The target is the molecular chaperone DnaK from Pelagibaculum spongiae.

Target sequence: MLGIRYKKLRWWLQIMASNQLIQDTLDSLREQLQAELVQGNDSAAAVELDQNKVGRLSRMDAMQQQAMQQARLRSIQKRLSDIHRAEEALQHDEYGLCEECGEAISKQRMQVRPESVLCIGCAEKMEH

Starting nanobody, numbered sequentially: QVQLVETGGGLVQPGGSLKLSCAASGSTFILVAMGWYRQAPGKQRELVATMLPKDRIISEDSVKGRFTISRDNAKNTVYLQMNSLKPEDTAVYYCNARPLLPEGDGYWGQGTQVTVSS

All structures and outcomes described here were computed, not measured.

The first step was I58V+E103Q. Binder Ile58, in CDR2, had rested against target Trp11, and Glu103, in CDR3, had formed a salt bridge with target Lys107. The edits were predicted to be unfavorable for binding and were dropped. No reliable pose emerged, but neutralizing the glutamate probably cost the salt bridge.

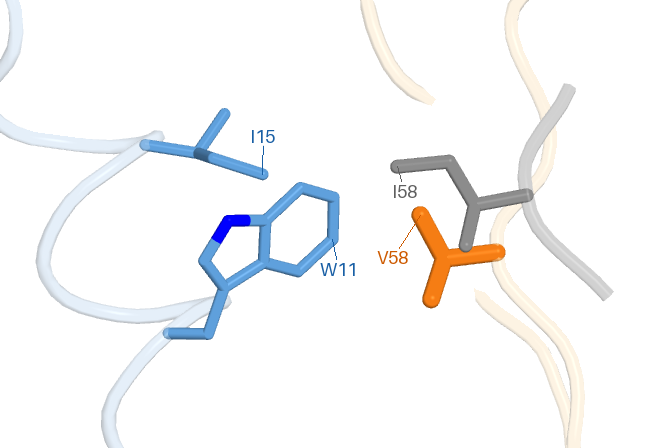
I58V beside target Trp11 and Ile15, with the old side chain gray, the new one orange and target residues blue. Dashes in these pictures mark polar contacts in a single prediction; the text counts only contacts that most of the models share.

T50L+L100R changed binder Thr50, a CDR2 contact with target Trp12, and Leu100 in CDR3, which touched target Ile22 and made a backbone hydrogen bond to Gln111. The variant was predicted to lose much affinity. Its placement was uncertain, though arginine may have been ill suited to the nonpolar surface around target Ile22.

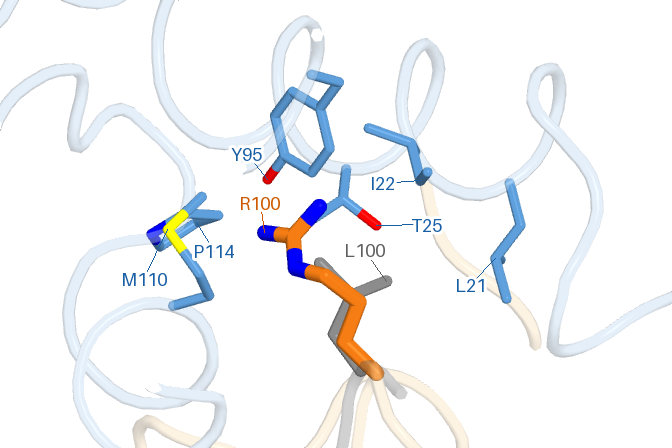
L100R laid onto the earlier pose, near target Leu21, Ile22 and Met110.

F29W+G104L enlarged binder Phe29, which lay in CDR1 against target Gln111 and Val112, and Gly104 in CDR3, which grazed target Leu13. As a result, modelled affinity fell sharply. Without a dependable pose, crowding and lost loop flexibility were only possible explanations.

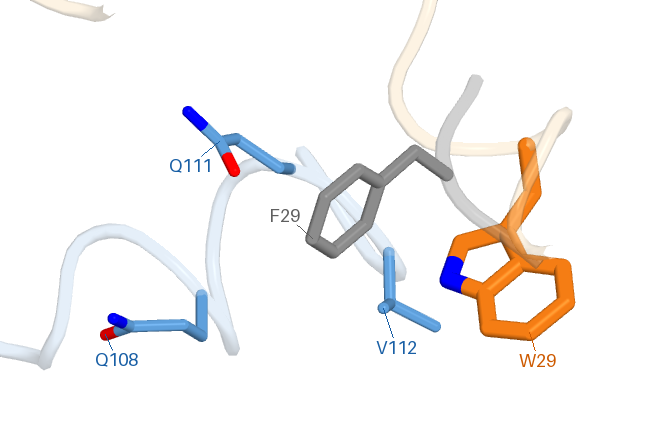
F29W laid onto the earlier pose, near target Gln111 and Val112.

P99N+P102I replaced two CDR3 prolines that touched target Gln111 and Met16, respectively. The prediction was strongly unfavorable. The new contacts could not be established, but prolines restrict the backbone, and removing both may have loosened the loop.

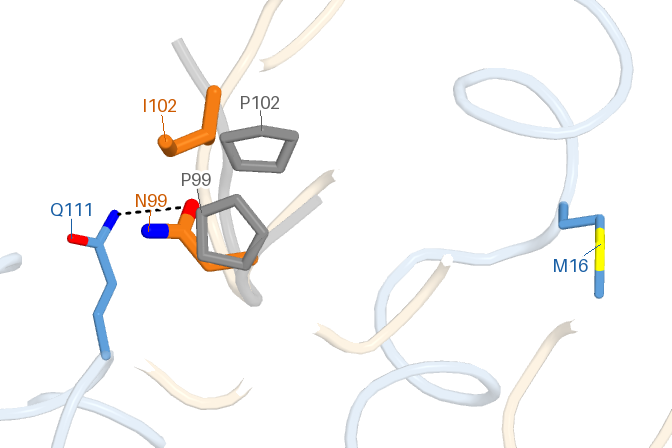
P99N+P102I with target Met16 and Gln111.

In T28S+K54R, CDR1's Thr28 had only brushed target Val112, while CDR2's Lys54 had formed salt bridges with target Asp24 and Asp27 and a backbone hydrogen bond to Ser28. The variant was expected to lose a great deal of affinity. Both edits were conservative, and no trustworthy pose explained the loss.

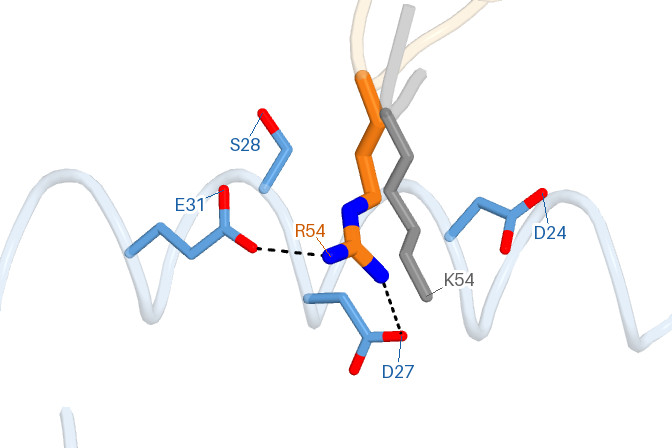
K54R among target Asp24, Asp27, Ser28 and Glu31.

F29Y+V32I added a hydroxyl to binder Phe29, beside target Gln111 and Val112, and lengthened its CDR1 neighbor Val32, which touched target Thr25. With these edits, predicted affinity was lost. The pose was unresolved, leaving extra bulk as a tentative cause, and the starting nanobody remained the working design.

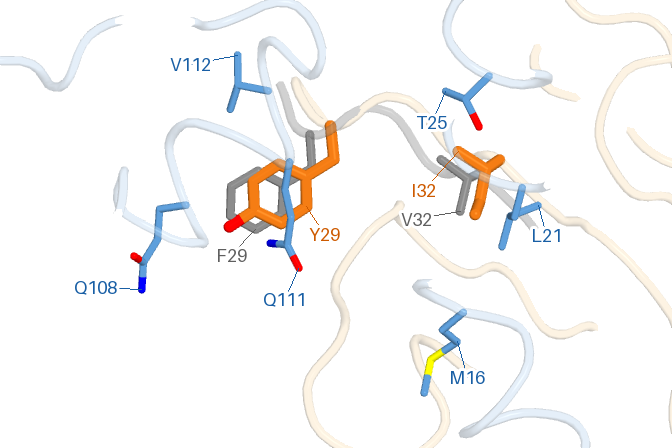
F29Y+V32I with target Thr25, Gln111 and Val112.

F29V+P53V removed the same CDR1 ring from target Gln111 and Val112 and replaced CDR2's Pro53, which lay against target Leu21, Asp24 and Thr25. The pair was computed to be favorable and entered the working design. The binder shifted, with Val29 retaining target Gln111 and Val53 retaining target Asp24. These reduced contacts did not explain the gain; either edit may have let the loops settle better.

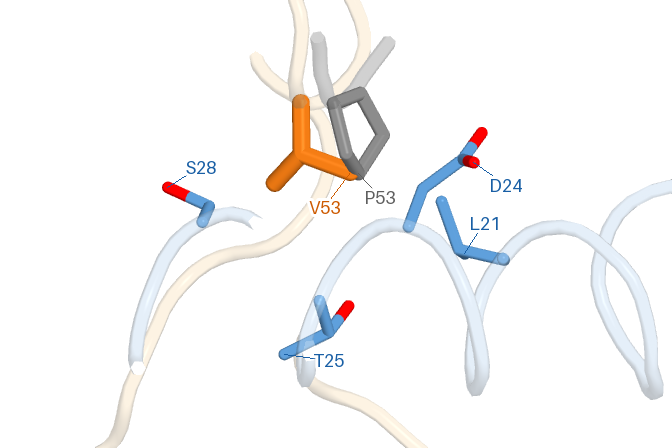
P53V beside target Leu21, Asp24 and Thr25.

V29I+L100R altered binder Val29, on target Gln111, and binder Leu100, now against both Leu21 and Ile22 of the target. The variant was predicted to lose substantial affinity and was set aside. It could not be placed reliably, but a second loss involving Arg100 again suggested that charge was unwelcome in this patch.

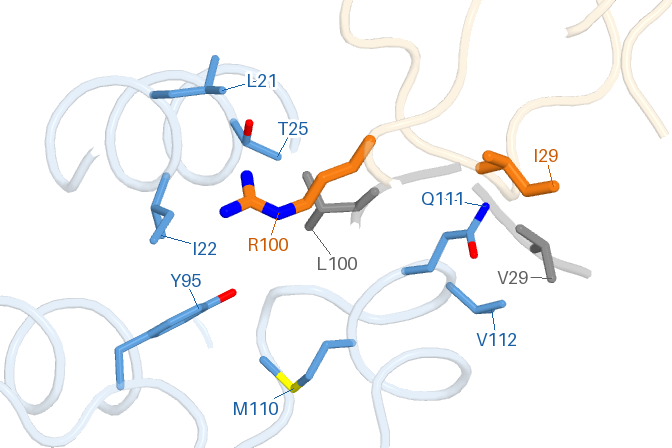
V29I+L100R with target Leu21, Ile22 and Gln111.

L100P+D105E changed that same leucine, with its backbone hydrogen bond to target Gln111, and CDR3's Asp105, which had no lasting target contact. Computed affinity dropped steeply as a result. No clear pose was found, although proline, being short and lacking a backbone NH, could have disturbed both packing and hydrogen bonding.

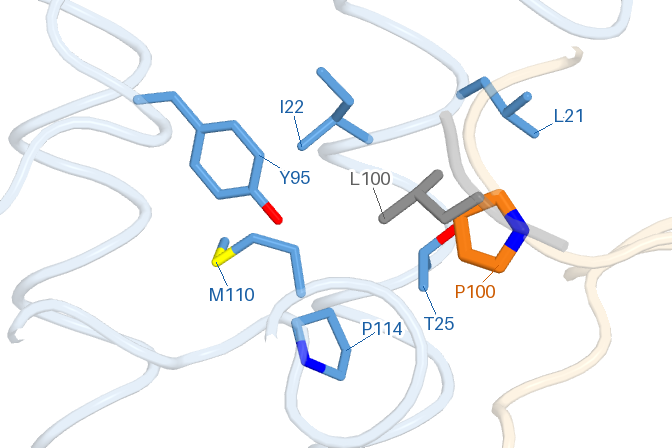
L100P near target Leu21, Ile22 and Met110.

In I30V+R56F, CDR1's Ile30 had touched target Pro114 and bonded backbone to backbone with Gln111, while CDR2's Arg56 had formed a salt bridge with target Asp24. The modelled effect was strongly unfavorable. The new arrangement was uncertain, but phenylalanine could not have kept the salt bridge, a plausible part of the cost.

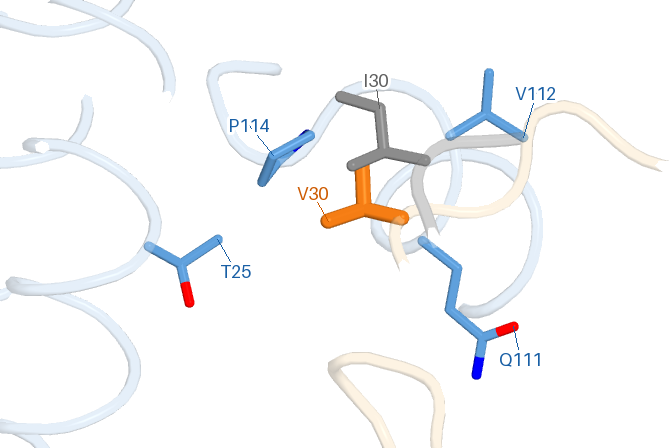
I30V near target Gln111 and Pro114.

L100F+P102E replaced binder Leu100, on target Leu21 and Ile22, and binder Pro102, which by then only grazed target Gln111. The variant was predicted to gain affinity and became the working design. In a shifted pose, Phe100 kept the backbone hydrogen bond and nestled among target Ile22, Thr25, Tyr95, Met110, Gln111 and Pro114, whereas Glu102 merely skimmed target Lys107 and Gln111.

Binder Ala33, Thr50 and Arg98 also gained contact with target Trp12. In exchange, binder Val32 left target Thr25, and binder Pro99 and Leu101 lost their packing and backbone hydrogen bond, respectively, with target Gln111. The aromatic ring probably filled the largely nonpolar pocket better than leucine had, though neither edit was tested alone.

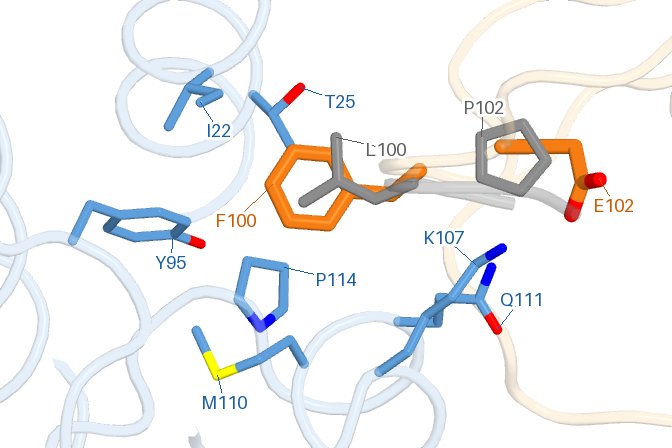
L100F+P102E with target Ile22, Tyr95, Lys107, Met110 and Pro114.

R98A+D105F removed two opposite charges from CDR3: Arg98 had lain against target Trp12 and Met16, and Asp105 had scarcely reached target Leu2. As a result, predicted affinity was gained, and both edits were carried forward. Ala98 only brushed target Met16, but Phe105 packed against target Leu9 and Trp12. Binder Val32 regained target Thr25, and binder Glu103 its salt bridge with target Lys107. The new ring likely suited this hydrophobic helix face, perhaps using room freed by the alanine.

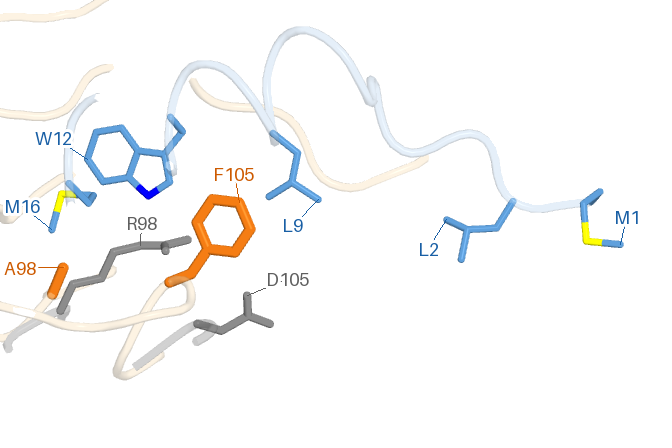
R98A+D105F with target Leu9, Trp12 and Met16.

V29G+L101S trimmed binder Val29, on target Gln111, and CDR3's Leu101, on target Lys107 and Met110. The prediction was heavily unfavorable. Gly29 made no stable contact, and Ser101 only grazed target Met16 and Gln111. Although binder Pro99 regained target Gln111, binder Ile30 and Phe100 both lost their backbone hydrogen bonds to it, and Phe100 left target Met110. The trimmed side chains may have braced their neighbors in place.

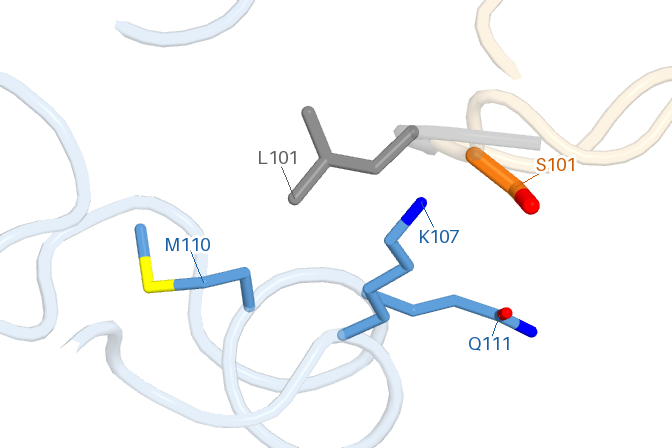
L101S beside target Lys107, Met110 and Gln111.

V53Y+K54Y put two aromatic rings into CDR2, where Val53 had touched target Asp24, and Lys54 had lain along target Asp24 and Asp27 with a salt bridge to Glu31. The variant was expected to lose affinity and was not kept. Tyr53 reached target Asp24, Thr25 and Ser28, and Tyr54 hydrogen-bonded to target Glu31 and the backbone of Asp27 and Ser28. These additions apparently did not repay the loss of a positive charge beside an acidic helix, or of binder Val32's contact with target Thr25.

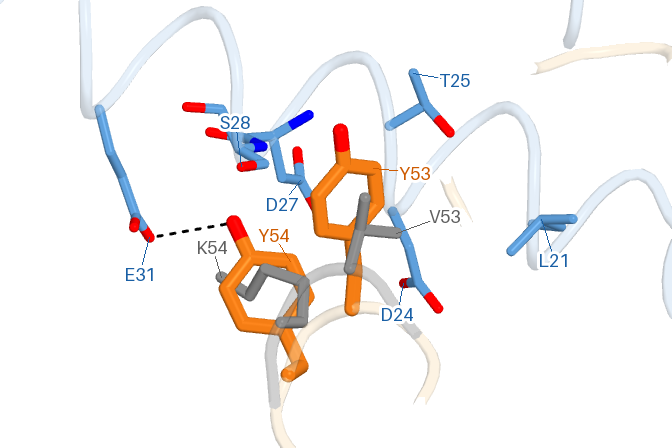
V53Y+K54Y along target Asp24, Asp27, Ser28 and Glu31.

I58V+L101V shortened binder Ile58, on target Trp11, and binder Leu101, on target Lys107 and Met110. With this step, modelled affinity was lost. Val58 still touched target Trp11. Val101 kept target Lys107 and added a backbone hydrogen bond to Gln111 but no longer reached Met110, while binder Phe100 stopped packing against target Gln111. Like serine, valine may have been too short for position 101, though a cost from I58V could not be excluded.

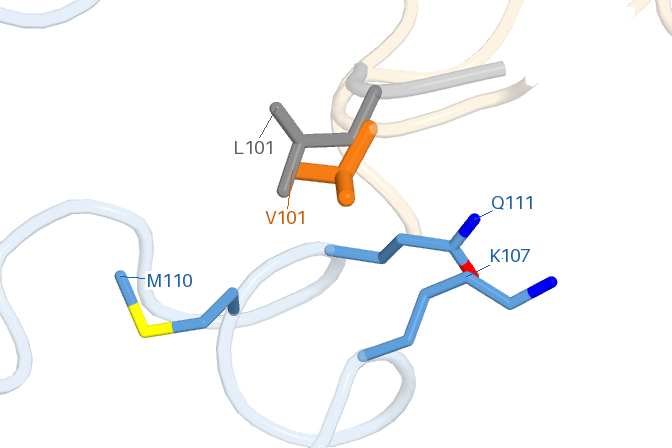
L101V beside target Lys107, Met110 and Gln111.

The best design overall carried F29V+P53V+R98A+L100F+P102E+D105F. It was predicted to bind far better than the starting nanobody, through a confidently modelled interface.

Final sequence: QVQLVETGGGLVQPGGSLKLSCAASGSTVILVAMGWYRQAPGKQRELVATMLVKDRIISEDSVKGRFTISRDNAKNTVYLQMNSLKPEDTAVYYCNAAPFLEEGFGYWGQGTQVTVSS

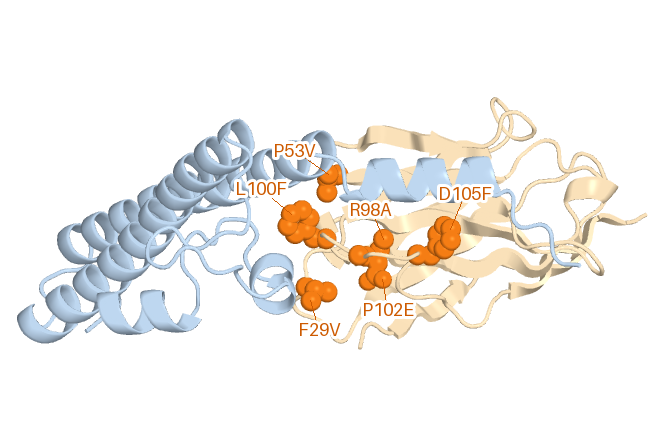
The final complex, with the target pale blue, the binder pale orange and the changed side chains as orange spheres.

For this target, the predictions favored a binder with two aromatic anchors in CDR3: Phe100 in the pocket around target Ile22, Tyr95, Met110 and Pro114, and Phe105, accompanied by a small residue at 98, on target Leu9 and Trp12. They also favored a leucine-sized side chain at binder position 101 to reach target Met110, compact valines at 29 and 53, and backbone hydrogen bonds from binder positions 30 and 100 to target Gln111. Around this core, binder Ile58 covered target Trp11, and binder Lys54, Arg56, Glu60 and Glu103 paired with target Glu31, Asp24, Lys8 and Lys107, respectively.

The predictions disfavored variants with arginine or proline at binder position 100, larger rings or glycine at 29, shorter side chains at 101, or neutral replacements at 54, 56 or 103. Because every step changed two residues, each preference for a single position remained an inference.